# Side-chain changes in a nanobody directed at a fatty-acid binding protein domain

A tryptophan on a β-strand, with leucine and methionine nearby, marks the site examined here, which also holds several arginines. The target is a protein from Euteleosteomorpha containing a cytosolic fatty-acid binding domain, and the binder is a 113-residue nanobody. All structures and binding effects are computed and await experimental confirmation.

Target sequence: MERKIPDFAGTWKMKSSENFEELLKALETLSIRTFTSVRTTHWETDSKISCEQTLQKGEGPKTAWTREITNDGELILTMSADDVVCTRVYVRE

Starting nanobody: QVQLVESGGGLVQPGRSLRLSCAASGYTIEIVSNAWYRQAPGKQRELVASINLAGLAQYADSVKGRFTISRDNGKNTVYLQMNSLKPEDTAVYYCNVDDDEYWGQGTQVTVSS

Backbone model:
């Protein structure tokens, strides 16, 4: 198969969203909103990129996200705060 | 083609407020991190505020409590509400999308008596 570099540009429309309200609740428990953070980005597969954001100072959940374009052309976005994971699926318009 | 257009800058007196807007086209902003940077004459560009995909916002110490980053995913637009402006906030403000990949041309904010 030909290797593809994902193209996240363009217009995406949300098809589904799971656990977003729980993610928002996890983020509302943050006690400090202003501090330095470090982001680490890596490719998990040819079509999936992940990023983690770790706080250098203060208290708050570890956040992470992944973006993946499936063979069917859908975008799967995962977002996490500690152990709470939200999954959203998008289609191109 | 991805395009970011900042607006809302201007000349204001100290203590006043401005709201900056960054309208995006060619990219859906809710699937990436968004940020505002600023650069004053003779200084390096600095991060002012960022908001990640999950909605977590972070701020530079110099603007904490005065500035608020937000976004309206339905309008594909990122905002920076700037309250209690100080002369030290004078700079060109840049919108950034996707971790330094896409940048607007900037909007000037001048805070002076």
């Amino acid at each position: 198969m030909e290797r593809k570099i994902p193209d996240f540009a363009g217009t995406w429309k949300m098809k589904s969203s799971e656990n977003f309200e729980e993610l928002l609740k996890a983020l509302e428990t943050l006690s400090i909103r202003t501090f330095t953070s470090v982001r680490t980005t890596h490719w998990e597969t040819d079509s999936k990129i992940s990023c983690e954001q770790t706080l250098q100072k203060g208290e708050g959940p570890k956040t992470a996200w992944t973006r993946e374009i499936t063979n069917d052309g859908e975008l799967i976005l995962t977002m996490s705060a500690d152990d709470v994971v939200c999954t959203r699926v998008y289609v191109r318009e | 083609q991805v395009q970011l257009v900042e607006s809302g800058g201007g000349l204001v007196q100290p203590g006043r407020s401005l709201r900056l807007s960054c309208a995006a086209s060619g990219y859906t902003i809710e699937i990436v991190s968004n940020a505002w940077y600023r650069q004053a004459p003779g200084k390096q560009r600095e991060l002012v505020a960022s908001i990640n995909l999950a909605g977590l916002a972070q701020y530079a110490d110099s603007v904490k409590g005065r500035f608020t980053i937000s976004r309206d995913n339905g309008k594909n637009t990122v905002y920076l509400q700037m309250n209690s402006l100080k002369p030290e906030d004078t700079a060109v403000y840049y919108c950034n999308v996707d971790d330094d990949e896409y940048w607007g041309q900037g909007t000037q904010v001048t805070v002076s008596s």

Numbering is sequential along each chain, without an antibody scheme. Initially, the binder's CDR1 lies against target G10, W12 and Y90, its CDR2 touches target W65, and acidic CDR3 residues pair with target R39 and R67. Each step changes the best design so far and is compared with it.

## Y27W/I31Y/Q58L

Predicted affinity after Y27W/I31Y/Q58L is greatly reduced. The variant cannot be placed reliably, so its contacts are unknown. Larger rings may crowd CDR1, where Y27 rests on target F8 and A9, and I31 on target L75 and Y90.

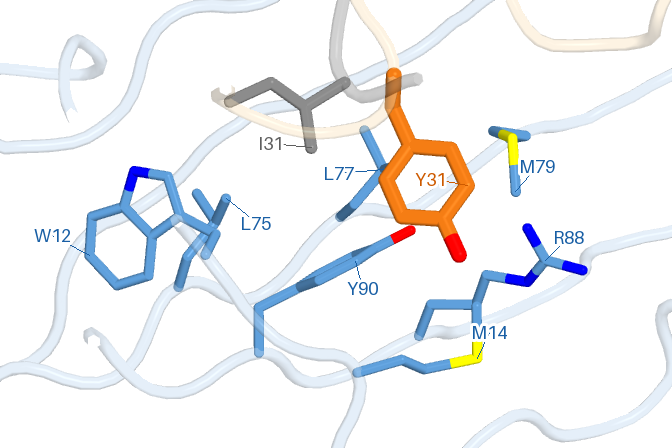
I31Y laid onto the earlier pose near target L75 and Y90, with the old side chain gray, the new orange and target residues blue. Throughout, dashed lines are the polar contacts of just the one model drawn; the discussion ignores those that don't recur across predictions.

## I31V/V32I/L53Y

I31V/V32I/L53Y is predicted to be strongly affinity-reducing. Binder V31 keeps its partners, but binder I32 only grazes target R67, which Y53 now reaches. The pose shifts, possibly to accommodate the tyrosine beside target W65.

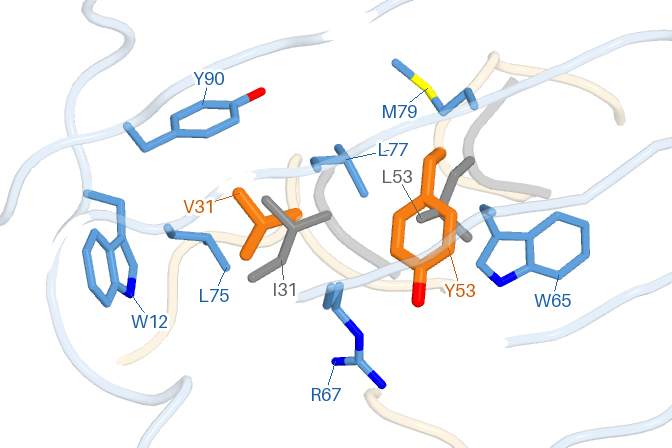
L53Y and I31V with target W65, R67, L75 and Y90.

## N52Y/Y59I/D98Y

N52Y/Y59I/D98Y is computed to be unfavorable for binding. Y52 gains contact with target T63, A64 and W65, while I59 remains peripheral. Y98 trades a salt bridge with target R67 for packing against target R39, and binder I31 leaves target L75. These losses may outweigh the added aromatic surface.

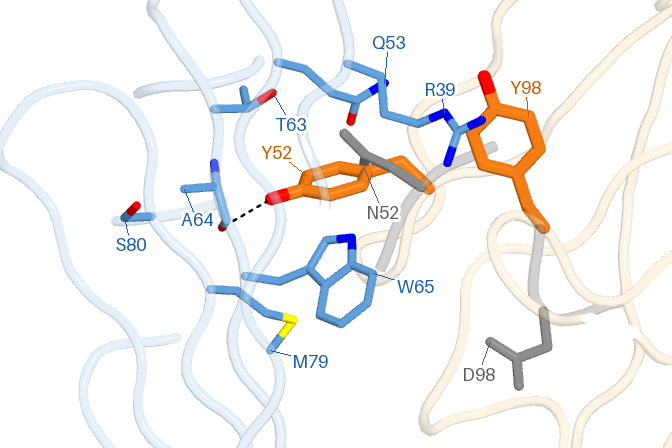
N52Y and D98Y with target R39, T63, A64 and W65.

## A54P/Q58E

A54P/Q58E strengthens the predicted interaction and is carried forward. Both CDR2 positions go from marginal to engaged. P54 packs against target T63, W65 and M79, while E58 forms a salt bridge with target R33 and hydrogen bonds with target S37 and Q53. Either the compact ring or the complementary charge could be responsible.

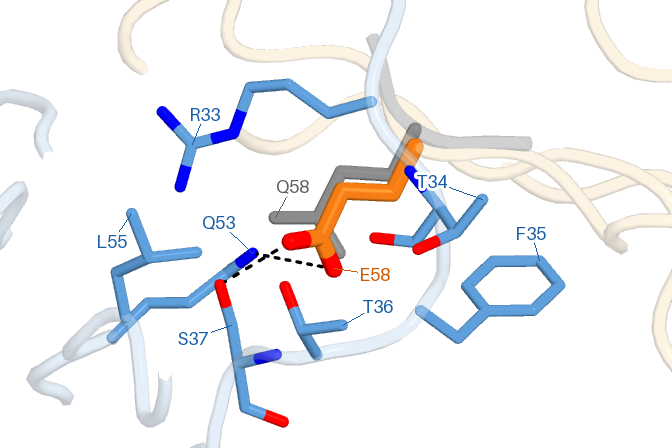
Q58E with target R33, F35, S37 and Q53.

## D99W/E101Y

Given D99W/E101Y, modelled binding drops. In CDR3, Y101 finds target I5, and W99 lies against target R39 without the aspartate's salt bridge. Packing seems a poor substitute for that charge pair.

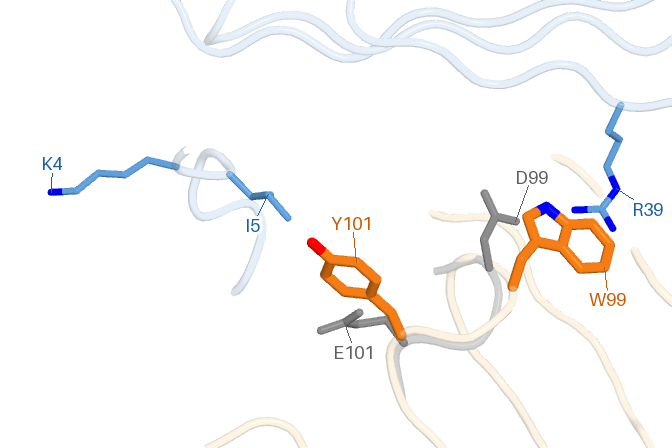
D99W and E101Y with target I5 and R39.

## N52D/L56N/D99K

Expected affinity after N52D/L56N/D99K is sharply reduced. K99 has no stable partner, plausibly because target R39 repels it, although D52 takes up a salt bridge with that arginine. N56 hydrogen-bonds to target T63 but gives up the leucine's packing, including that on target L30.

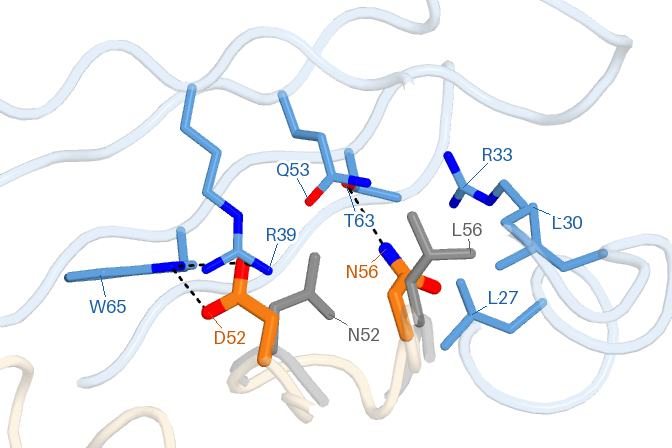
L56N and N52D with target L30, R39, T63 and W65.

## G55E/L56R

G55E/L56R is computed to be roughly affinity-neutral and is not retained. E55 finds no lasting partner. R56 still touches target L30 but brings positive charge near target R33, and the contacts do not explain why this is tolerated.

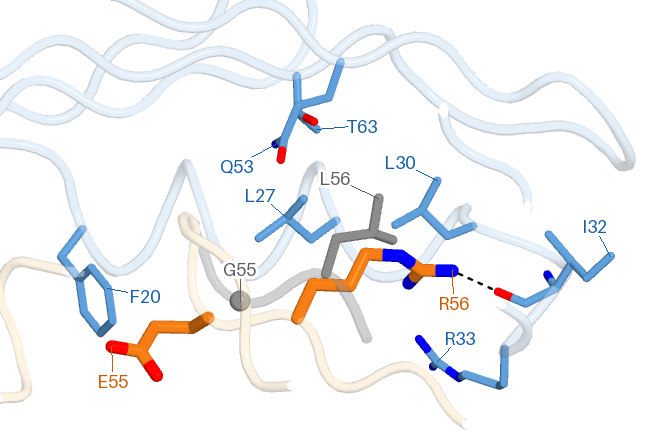
L56R and G55E with target L27, L30 and R33.

## G26A/Y59L

G26A/Y59L has little predicted effect, so the best design so far stands. A26 keeps the backbone hydrogen bond to target G10. L59 keeps those to target R33 and F35 and still packs on target I32, suggesting that the aromatic ring is dispensable here.

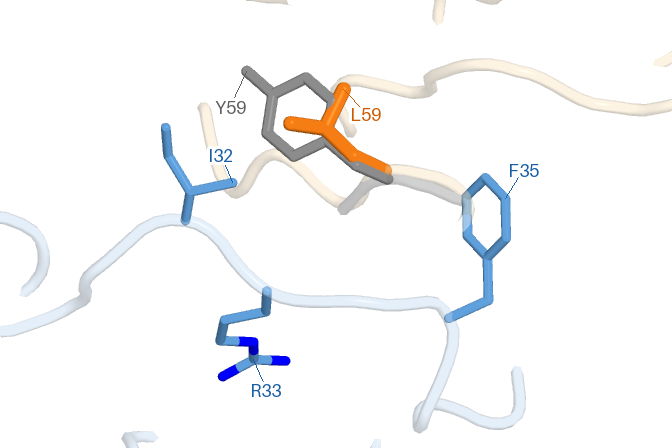
Y59L with target I32, R33 and F35.

## I31L/L53P

I31L/L53P strengthens the modelled interaction and joins the best design so far. L31 adds target L77 to its hydrophobic partners while losing a backbone hydrogen bond to target R67. P53 withdraws from target R67 and L77 but stays on W65 and M79. Consecutive prolines may help hold CDR2 in shape.

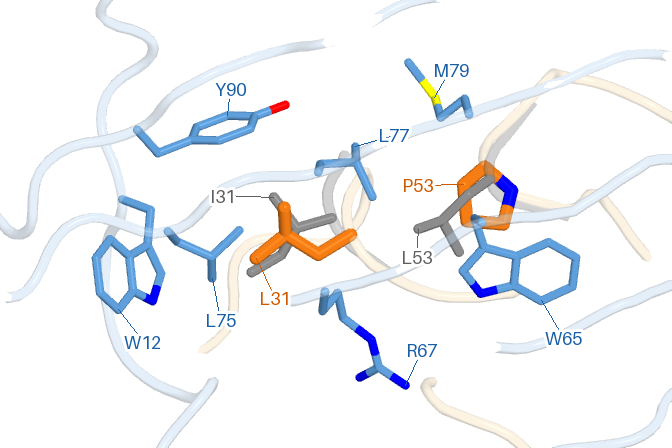
I31L and L53P with target W65, L75, L77 and M79.

## S50L/L56I/D99S

Given S50L/L56I/D99S, predicted binding falls. L50 packs against target R39, and I56 extends to target L27 and R33. S99, however, loses the salt bridge to target R39, again suggesting that extra packing does not replace it.

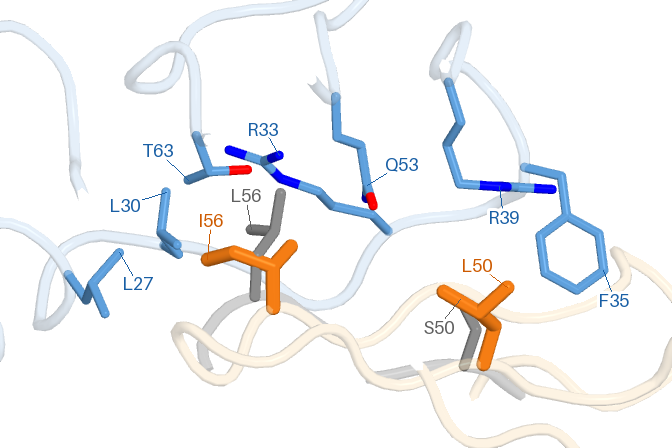
L56I and S50L with target L27, L30, R33 and R39.

## N52P/E58K

Computed affinity after N52P/E58K is reduced. P52 packs on target R39 and W65 but cannot make the asparagine's hydrogen bonds to target Q53 and T63. K58 loses those to target T36 and S37 and sits near the like charge of R39. Either change could be costly.

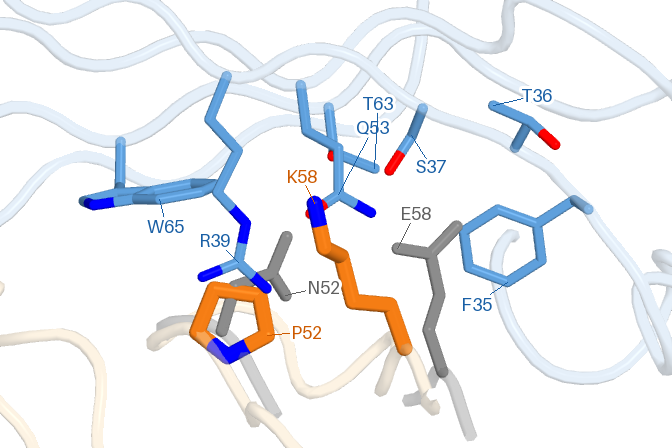
E58K and N52P with target S37, R39, Q53 and T63.

## G26A/L31I/S33P

G26A/L31I/S33P is predicted to be affinity-enhancing, and all three changes are kept. Binder P33 packs against target R39 and W65, which serine only brushed. A26 preserves its backbone bond, and the restored I31 exchanges target W12 and L77 for R67. Given the earlier neutral result involving G26A, the proline is a plausible contributor, though it is not tested alone.

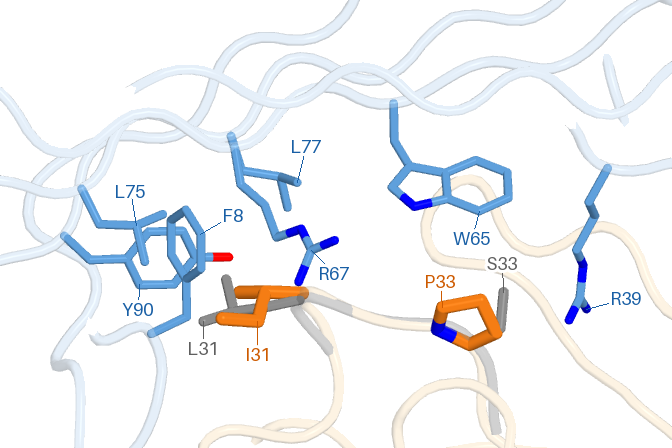
L31I and S33P with target R39, W65, R67 and L75.

## T28F/P33L/P53H

T28F/P33L/P53H is highly unfavorable for modelled binding. F28 reaches target Y90 but lacks the hydroxyl that bonds to the target W12 backbone. Binder L33 disengages, and H53 moves from target W65 toward R88. Binder E30 loses both target R88 and Y90, perhaps displaced by the new rings.

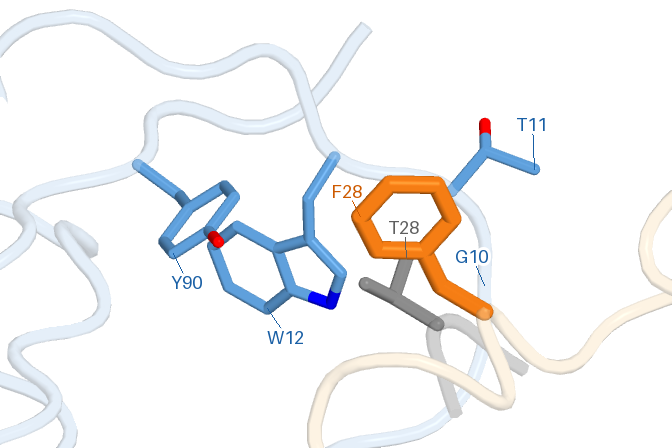
T28F with target G10, W12 and Y90.

## T28G/Y59L

T28G/Y59L weakens the predicted interaction. G28 loses the threonine's hold on target G10 and W12, L59 loosens from the target's I32–F35 loop, and binder E30 loses its salt bridge. Y59L was tolerated in an earlier design, which tentatively implicates T28G.

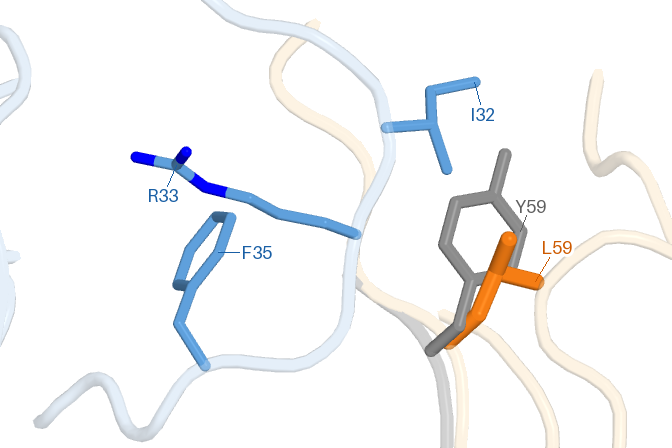
Y59L with target I32, R33 and F35.

## Y27L/Y59T

Given Y27L/Y59T, expected binding drops. Binder L27 retains target A9 but not F8. T59 keeps the backbone pairing with target F35 but loses I32 and R33. Both smaller side chains appear to cover too little surface.

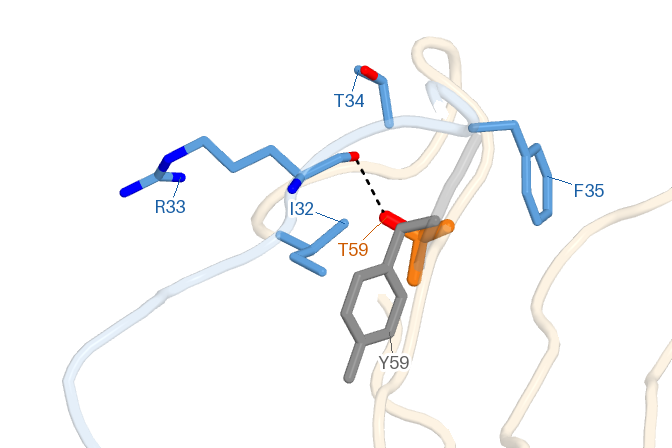
Y59T with target I32, R33 and F35.

## P54F/L56G

Predicted affinity after P54F/L56G is reduced. F54 adds target L27 to the proline's partners, but G56 loses target R33 and T63, and binder N52 loses its hydrogen bonds. Replacing proline and introducing glycine may leave CDR2 too flexible.

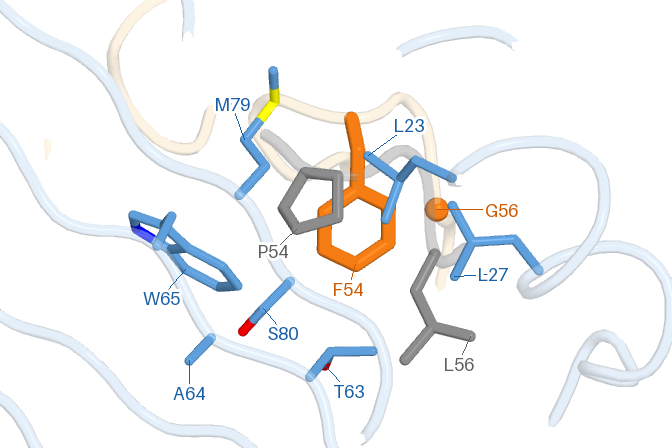
P54F and L56G with target L23, L27, T63 and W65.

## A26Q/E58K

A26Q/E58K is computed to be affinity-reducing. Q26 keeps the backbone bond to target G10. K58 forfeits the salt bridge with target R33 and the hydrogen bonds to S37 and Q53, and binder Y59 partly detaches. The charge reversal is the likelier cause.

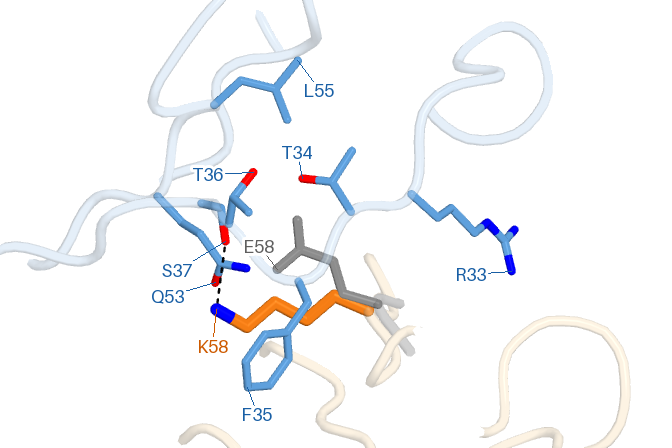
E58K with target R33, S37 and Q53.

## I31L/P53I

I31L/P53I is predicted to be unfavorable. L31 regains target W12, and I53 adds target R67 and L77, but binder V32 leaves target R67 and binder P33 leaves target W65. Since L31 featured in an earlier gain, losing the proline may matter more.

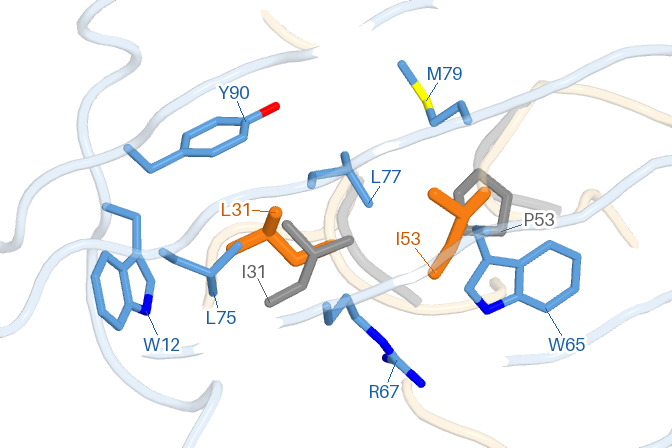
I31L and P53I with target W12, W65, R67 and L77.

## V32A/P54L

V32A/P54L weakens the computed interaction. A32 scarcely reaches target R67, on which valine rested. L54 adds target L27, but binder L56 and E58 each lose contacts. As with phenylalanine, greater reach at position 54 may not repay the loss of rigidity.

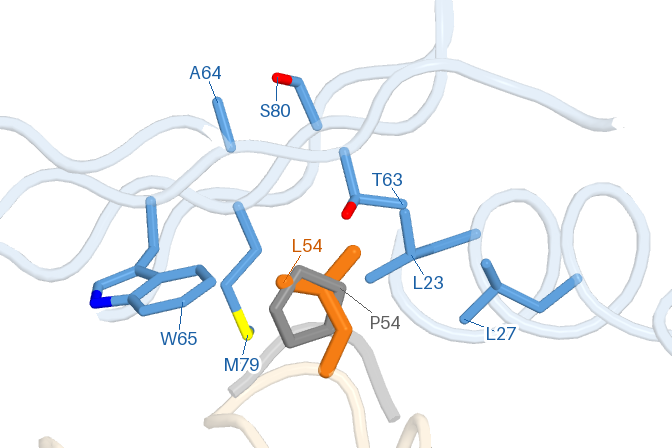
P54L with target L23, L27, W65 and M79.

## Interface preferences

The best design overall emerges from the G26A/L31I/S33P step and differs from the start by G26A/S33P/L53P/A54P/Q58E. Its predicted binding is far stronger, and its interface is modelled with confidence.

Final nanobody: QVQLVESGGGLVQPGRSLRLSCAASAYTIEIVPNAWYRQAPGKQRELVASINPPGLAEYADSVKGRFTISRDNGKNTVYLQMNSLKPEDTAVYYCNVDDDEYWGQGTQVTVSS

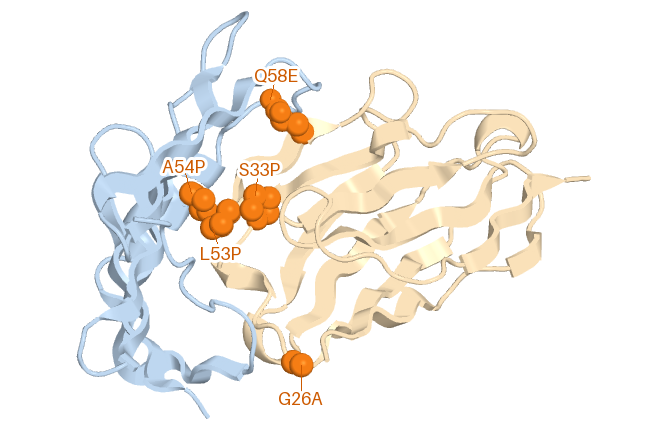
The final complex, with the target pale blue, the binder pale orange and side chains that differ from the start as orange spheres.

Because changes come in groups, individual preferences remain inferences. The predictions favor compact, rigid side chains around target W65, supplied by prolines at binder positions 33, 53 and 54. They also favor acidic partners for the target's arginines: E58 for R33, D99 for R39 and E30 for R88. Binder T28 and N52 provide short hydrogen-bonding side chains, while Y27, V32, Y59 and an aliphatic residue at 31 provide packing.

The predictions argue against lysine at binder position 58, loss of the acid at 99, bulky rings at 28, 31 or 53, and glycine at 28 or 56. They generally disfavor added packing that costs a proline, a salt bridge or established hydrogen bonds.